Engineer: The target is a helix-turn-helix protein from Listeria: MAQRQGFTIITNRVIDDEQLKGADKLVFMAICRYAHNKTRKCHPSRETLMKKAGVSKKPFQTSLTTLEARGYICIERRTSNGLKLSNEYTVMG

The starting binder is a nanobody, numbered sequentially along its chain: QVQLQESGGGLVQAGGSLRLSCAASGSTISNAYAGWYRQAPGKQREFVAISSPELSAYAGSVKGRFTISRDNAKNTVYLQMNSLEPEDTAVYYCNVYLDYQEYWGQGTQVTVSA

Structure prediction before any mutation:
Amino acid sequence: MAQRQGFTIITNRVIDDEQLKGADKLVFMAICRYAHNKTRKCHPSRETLMKKAGVSKKPFQTSLTTLEARGYICIERRTSNGLKLSNEYTVMG
Amino acid sequence: QVQLQESGGGLVQAGGSLRLSCAASGSTISNAYAGWYRQAPGKQREFVAISSPELSAYAGSVKGRFTISRDNAKNTVYLQMNSLEPEDTAVYYCNVYLDYQEYWGQGTQVTVSA
């Protein structure tokens, strides 16, 4: 069995989208790094994603909005009895 | 190679409905990401809806009015468009992402008259 460890596959779709800024592509890459290979879902903290992508809070939030609006991710905001949990992200391609 | 054939576009009055179809040939798309984009004159192509095998996502402007669905036995993706508005007027494109390859249909015109 060939083991594929230590890499993340990024689709050409996001790479080729010239309307995305560099931060958008970095944030997408960070989300993909944590996405389960089969379900394409993950729930890393905002701080984890910001550190992995190398972006500060304002560009990070802008990039999430852009990626969601352009159909690259789904974001499910989660709470439990008024306590906010980390977002669930689904990679949509 | 995957080839995509859209159908179902046309002229409809505001408040009406249309169902777009995207029939795929060449490979099974049941495990693909499949979606719809649209482009109005003078505007950039914009996301409308996308389906993974498990989930669907929609642009905010169409949520609650449009529904993406699949018929895997027919290798076809649909876009049910209800409560159509003149601002939905555009060429609608089917898009499939399979095996790290992206495929586009030729588009079908949807025109919504006031």
């Amino acid at each position: 069995m060939a083991q594929r460890q230590g890499f993340t596959i990024i689709t050409n779709r996001v790479i080729d989208d010239e309307q995305l800024k560099g931060a958008d592509k970095l944030v997408f890459m960070a989300i993909c790094r944590y996405a389960h290979n089969k379900t394409r879902k993950c729930h890393p903290s905002r701080e984890t994603l910001m550190k992995k992508a190398g972006v500060s809070k304002k560009p990070f939030q802008t990039s999430l909005t852009t990626l969601e609006a352009r159909g690259y991710i789904c974001i499910e905001r989660r709470t439990s009895n008024g306590l906010k949990l980390s977002n669930e992200y689904t990679v949509m391609g | 190679q995957v080839q995509l054939q859209e159908s179902g576009g046309g002229l409809v009055q505001a408040g009406g409905s249309l169902r777009l179809s995207c029939a795929a040939s060449g490979s099974t798309i049941s495990n693909a990401y499949a979606g719809w984009y649209r482009q109005a004159p003078g505007k950039q192509r914009e996301f409308v809806a996308i389906s993974s095998p498990e989930l669907s996502a929609y642009a905010g402007s169409v949520k609650g009015r449009f529904t993406i669905s699949r018929d895997n036995a027919k290798n076809t993706v649909y876009l049910q468009m209800n409560s159509l508005e003149p601002e939905d007027t555009a060429v609608y494109y089917c898009n499939v992402y399979l095996d790290y390859q992206e495929y586009w249909g030729q588009g079908t015109q949807v025109t919504v008259s006031a």

Where is the site?

Analyst: It spans the target's helix residues Arg13 and Arg70, strand residues Arg40, Lys41 and Val91, and loop residues such as Ile9, Thr11, Met92 and Gly93. Every structure and binding change here is a computational prediction, not an observation. The starting nanobody, our running best for now, has no reliable pose on the target.

Engineer: What about valine in place of Tyr33, in the binder's CDR1?

Analyst: Tyr33 has no dependable contacts to give up. The predicted effect is negative. Trading the aromatic ring for a small branched side chain leaves the pose unresolved.

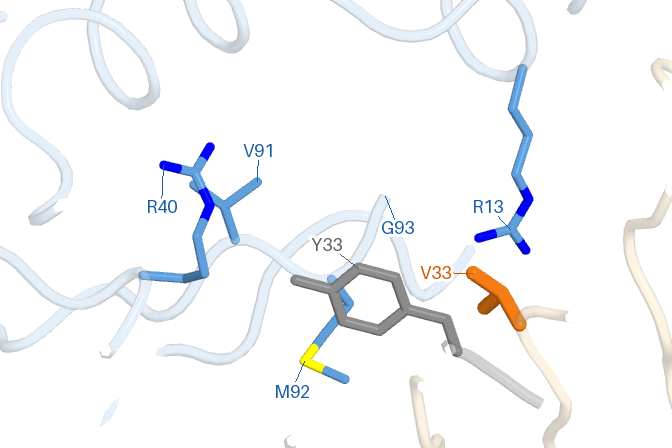
Valine in place of Tyr33 near target Arg40, Val91 and Met92, with the old side chain gray, the new one orange and target residues blue. The close-ups each come from a single predicted structure, whose polar contacts are dashed; only those that persist from model to model count as bonds in the text.

Engineer: Suppose CDR2 takes glutamate in place of Ile50, isoleucine in place of Leu55 and tryptophan in place of Ala57.

Analyst: None of the old residues has a known partner. Together the changes have a negative predicted effect. The candidate adds charge and bulk, but without a trustworthy pose neither can be blamed.

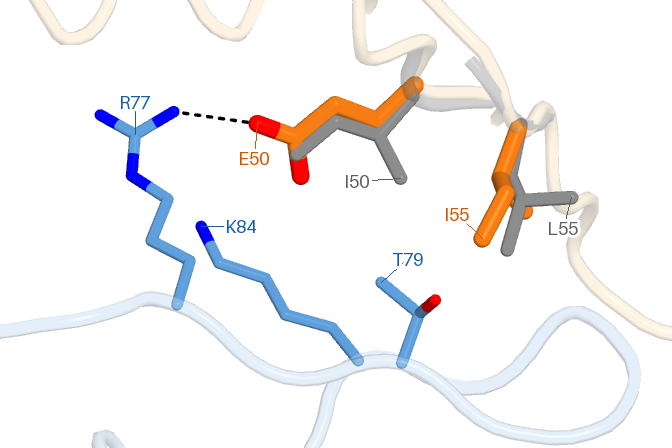
Glutamate in place of Ile50 and isoleucine in place of Leu55, with the old binder overlaid on the new pose, near target Arg77, Thr79 and Lys84.

Engineer: And methionine in place of Tyr33, phenylalanine in place of Leu55 and histidine in place of Ala57?

Analyst: These CDR1 and CDR2 positions also start without defined contacts. The prediction comes out negative. Moving ring-shaped side chains from one loop to the other yields no clear docking.

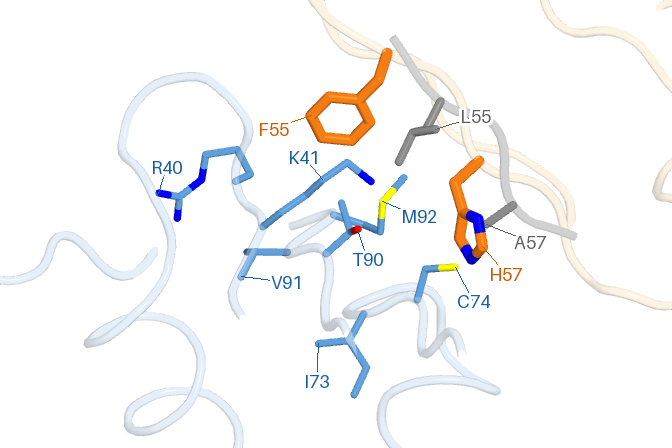
Phenylalanine in place of Leu55 and histidine in place of Ala57, near target Lys41, Cys74 and Met92.

Engineer: How does tyrosine in place of Leu55 fare alone?

Analyst: What Leu55 touches is uncertain, and replacing it has a negative predicted effect. Tyrosine offers a ring and a hydroxyl, but no firm partner emerges for either.

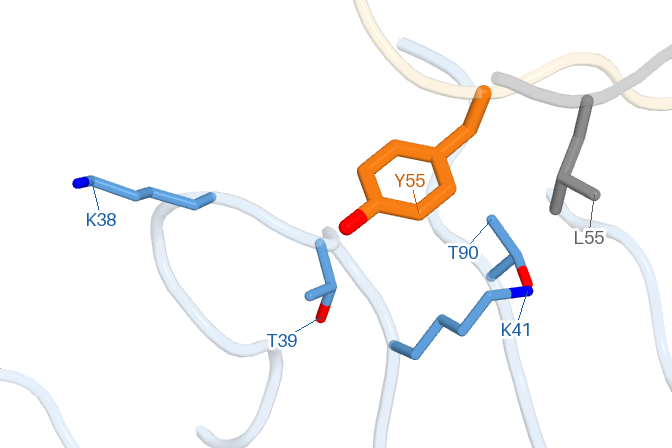
Tyrosine in place of Leu55, near target Thr39, Lys41 and Thr90.

Engineer: Take phenylalanine in place of Ile50, threonine in place of Leu55 and, in CDR3, lysine in place of Tyr97.

Analyst: The original residues have no settled contacts. For the set, the predicted effect is negative. The binder remains unplaced, so the contributions cannot be separated.

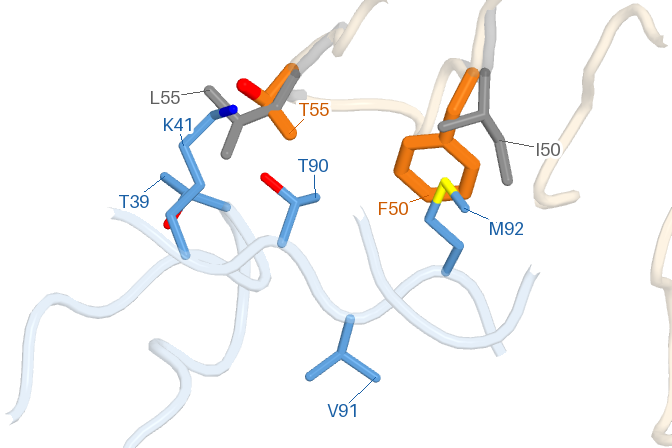
Phenylalanine in place of Ile50 and threonine in place of Leu55, with the old binder overlaid on the new pose, near target Lys41, Val91 and Met92.

Engineer: What does asparagine in place of Ser52 do?

Analyst: This CDR2 serine has no identifiable partner. The change is predicted to act negatively. Both side chains are small and polar, and no contacts explain the difference.

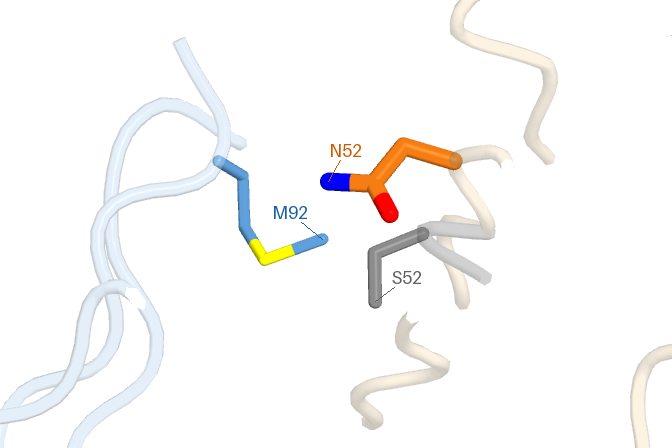
Asparagine in place of Ser52, near target Met92.

Engineer: And tyrosine in place of Glu102, in CDR3?

Analyst: Glu102 cannot be placed against the target in the starting design. Here the predicted effect is negative. Losing an acid might matter against a site with several basic residues, but the pose is too uncertain to tell.

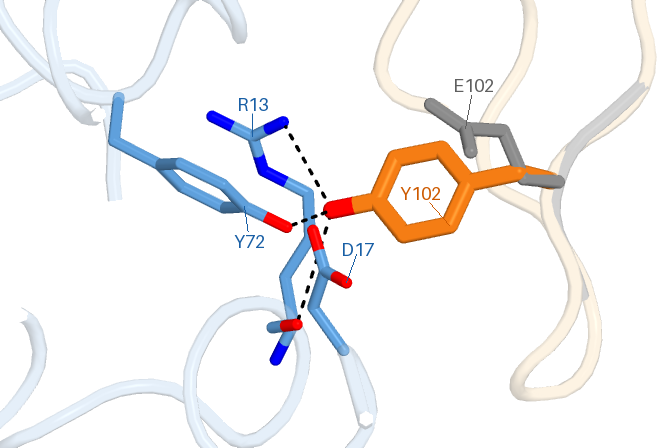
Tyrosine in place of Glu102, with the old binder overlaid on the new pose, near target Arg13, Asp17 and Tyr72.

Engineer: Consider glycine in place of Leu55, aspartate in place of Tyr97 and glycine in place of Tyr100.

Analyst: None has established contacts beforehand, and the combination is negative in the prediction. No pose firms up. Glycines remove packing surface and loosen loops, which may contribute.

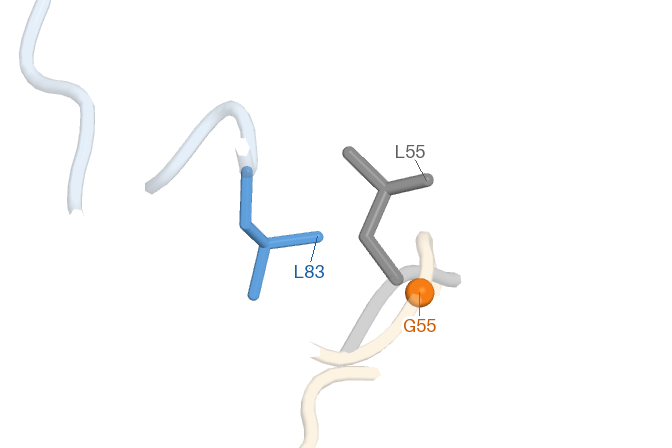
Glycine in place of Leu55, with the old binder overlaid on the new pose, near target Leu83.

Engineer: What about phenylalanine in place of Ala57 by itself?

Analyst: Ala57 has no assignable contact. A negative effect is predicted, and the extra hydrophobic surface finds no definite place to sit.

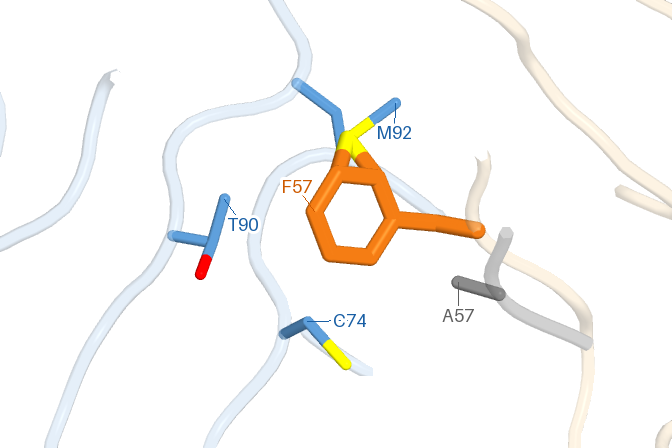
Phenylalanine in place of Ala57, near target Cys74, Thr90 and Met92.

Engineer: How about isoleucine in place of Leu55, asparagine in place of Ser56 and arginine in place of Tyr100?

Analyst: Their original partners, in both CDR2 and CDR3, are unknown. The predicted effect is negative, with docking still unresolved. Arginine could be repelled by the target's basic residues, though nothing isolates it.

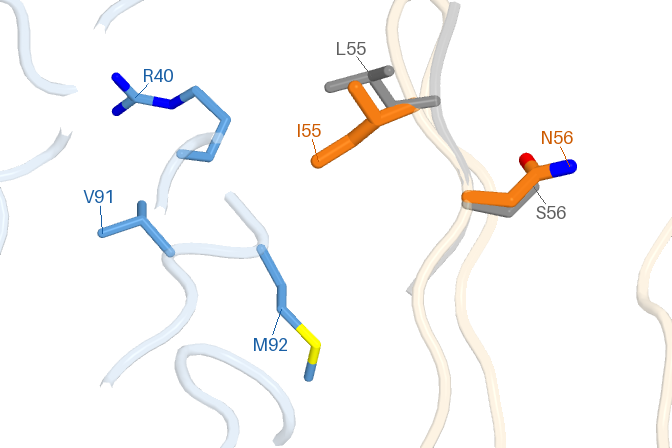
Isoleucine in place of Leu55 and asparagine in place of Ser56, with the old binder overlaid on the new pose, near target Arg40, Val91 and Met92.

Engineer: What happens with asparagine in place of Tyr97?

Analyst: Tyr97 has no reliable contacts in the starting design. The predicted effect is positive, and this candidate becomes the running best. The binder now takes a defined pose, although Asn97 only grazes the target's Arg13. That suggests the gain comes from removing an obstructing ring or reshaping CDR3. The earlier lysine and aspartate here came with other changes, so they cannot show whether simply losing the ring is enough.

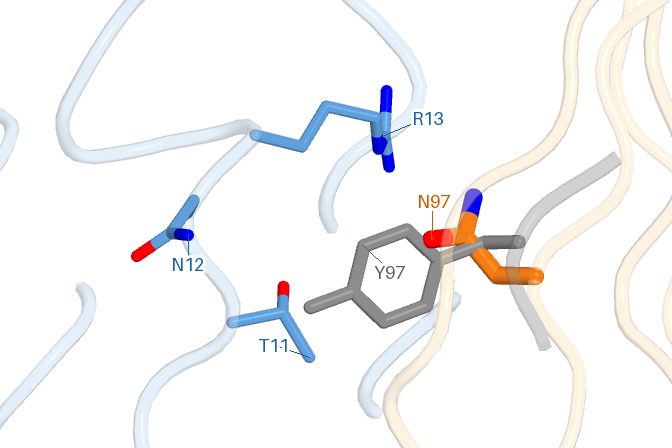
Asparagine in place of Tyr97, near target Thr11, Asn12 and Arg13.

Engineer: Keeping Asn97, what about phenylalanine in place of Tyr33, aspartate in place of Glu54 and phenylalanine in place of Tyr100?

Analyst: Tyr33 hydrogen-bonds to the backbone of target Val91 and rests against Met92 and Gly93. Glu54, in CDR2, just brushes Lys41, while Tyr100 lies on Ile9 and Thr11. The joint predicted effect is positive, so all three changes enter the running best.

Phe33 gives up the hydrogen bond, and both phenylalanines keep their packing while adding the target's Arg40. Asp54 forms a salt bridge with Lys41. Elsewhere, binder Tyr37 settles against Arg13 and Asn97 against Gly93, while Gln44 loses its hydrogen bond to Gln19 and Leu55 leaves Met92. Dropping the hydroxyls may let the rings sit closer to Arg40, and the shorter acid may suit Lys41, but this candidate cannot divide the credit.

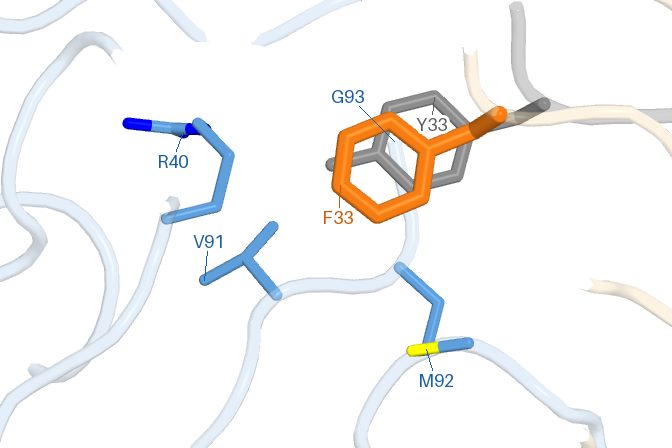
Phenylalanine in place of Tyr33, near target Arg40, Val91, Met92 and Gly93.

Engineer: And proline in place of Asn97?

Analyst: Asn97 currently leans on the target's Gly93. The predicted effect is strongly negative, so asparagine stays. Pro97 makes only a glancing contact with Arg13. Binder Tyr37 loses its packing on Arg13, and Phe100 loses Arg40. In exchange, Phe33 reaches Val91, Ile50 reaches Gly71 and Gln44 regains its hydrogen bond to Gln19. Proline restricts the backbone and lacks an amide hydrogen, so it probably distorts CDR3 and shifts the binder.

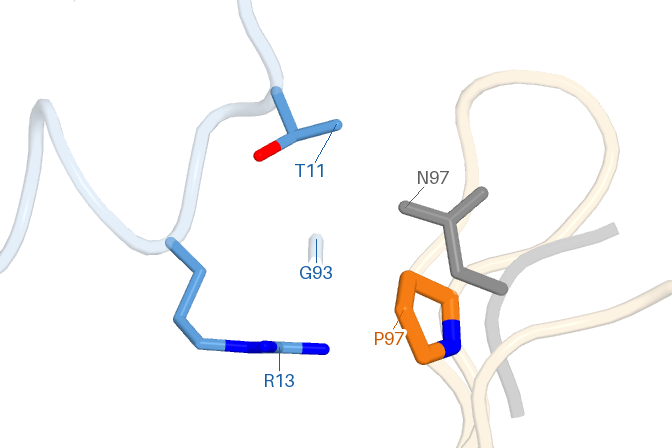
Proline in place of Asn97, near target Thr11, Arg13 and Gly93.

Engineer: What if tyrosine goes back in place of Phe33?

Analyst: Phe33 sits against the target's Arg40, Met92 and Gly93. Restoring the hydroxyl has a large negative predicted effect, and phenylalanine is kept. The hydrogen bond to the Val91 backbone returns, as does the one from binder Gln44 to Gln19, but both Tyr33 and Phe100 lack contact with Arg40. This isolates position 33: packing on Arg40 appears to be worth more than those hydrogen bonds, and the hydroxyl may hold the binder in a less snug position.

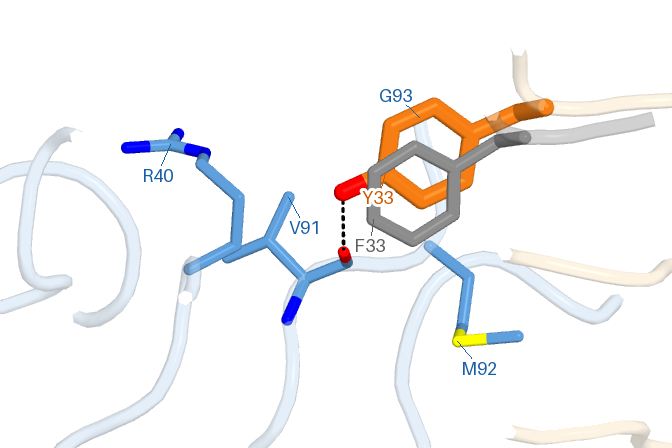
Tyrosine in place of Phe33, near target Arg40, Val91, Met92 and Gly93.

Engineer: How does threonine in place of Asn95 fare?

Analyst: Asn95, at the base of CDR3, has no persistent contact with the target. The change has a positive predicted effect and joins the running best. Thr95 makes no lasting contact either, but binder Glu102 gains a hydrogen bond to target Thr11. The effect is probably indirect: threonine favors strand geometry and may steady the loop.

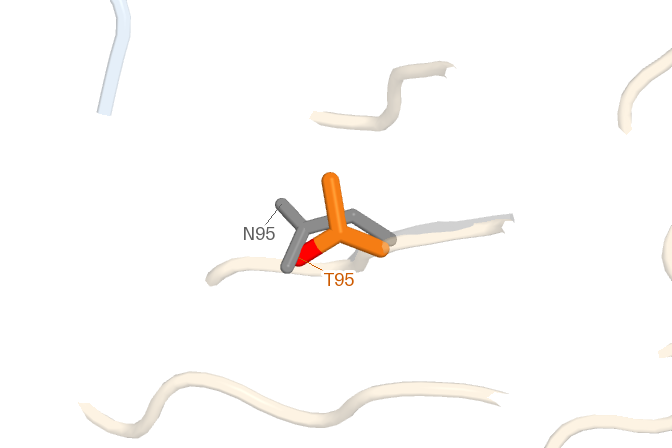
Threonine in place of Asn95, with no target residue close enough to be drawn.

Engineer: Consider tryptophan in place of Phe33, phenylalanine in place of Ile50 and arginine in place of Asn97.

Analyst: Phe33 contacts the target's Arg40, Met92 and Gly93, Ile50 rests on Met92, and Asn97 on Gly93. The prediction is sharply negative, and the running best stands. The binder no longer has a dependable pose. Larger side chains may crowd the patch around Met92 and Gly93, and arginine may bring positive charge near Arg13, but no single change can be blamed.

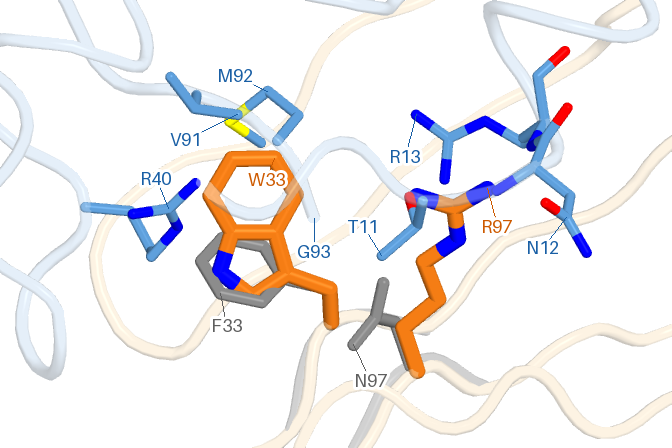
Tryptophan in place of Phe33 and arginine in place of Asn97, overlaid on the earlier design's pose, near target Arg13, Arg40, Met92 and Gly93.

Engineer: Which design is best overall?

Analyst: The one carrying Phe33, Asp54, Thr95, Asn97 and Phe100. It has a well-defined modelled interface and is predicted to be far better than the start: QVQLQESGGGLVQAGGSLRLSCAASGSTISNAFAGWYRQAPGKQREFVAISSPDLSAYAGSVKGRFTISRDNAKNTVYLQMNSLEPEDTAVYYCTVNLDFQEYWGQGTQVTVSA

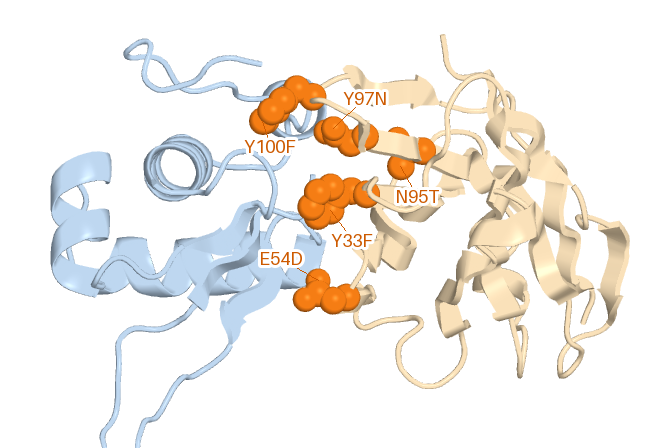
The whole final complex, with the target pale blue, the binder pale orange and the side chains that differ from the start as orange spheres.

Engineer: So what does this target want from a binder?

Analyst: The predictions favor phenylalanine at binder position 33, against the target's Arg40, Met92 and Gly93, and a compact asparagine at 97 beside Gly93. Thr95 seems to support CDR3 indirectly. Phe100 covers Ile9, Thr11, Asn37 and Arg40, and Asp54 pairs with Lys41, although neither change is assessed alone.

Unchanged residues carry the rest. The target's Arg13 is held by the binder's framework aromatics Tyr37 and Trp104 and by Glu102, which hydrogen-bonds to its backbone and to Thr11. Hydrophobic Ile50 meets Met92, Leu55 lies across Cys74, Glu76 and Thr90, and framework Phe47 rests on Arg70 and Gly71.

The predictions disfavor a hydroxyl on the ring at 33, tyrosine or proline at 97, and enlarging 33, 50 and 97 together. They favor close packing around the target's Arg13 and Arg40, even at the price of a hydrogen bond elsewhere.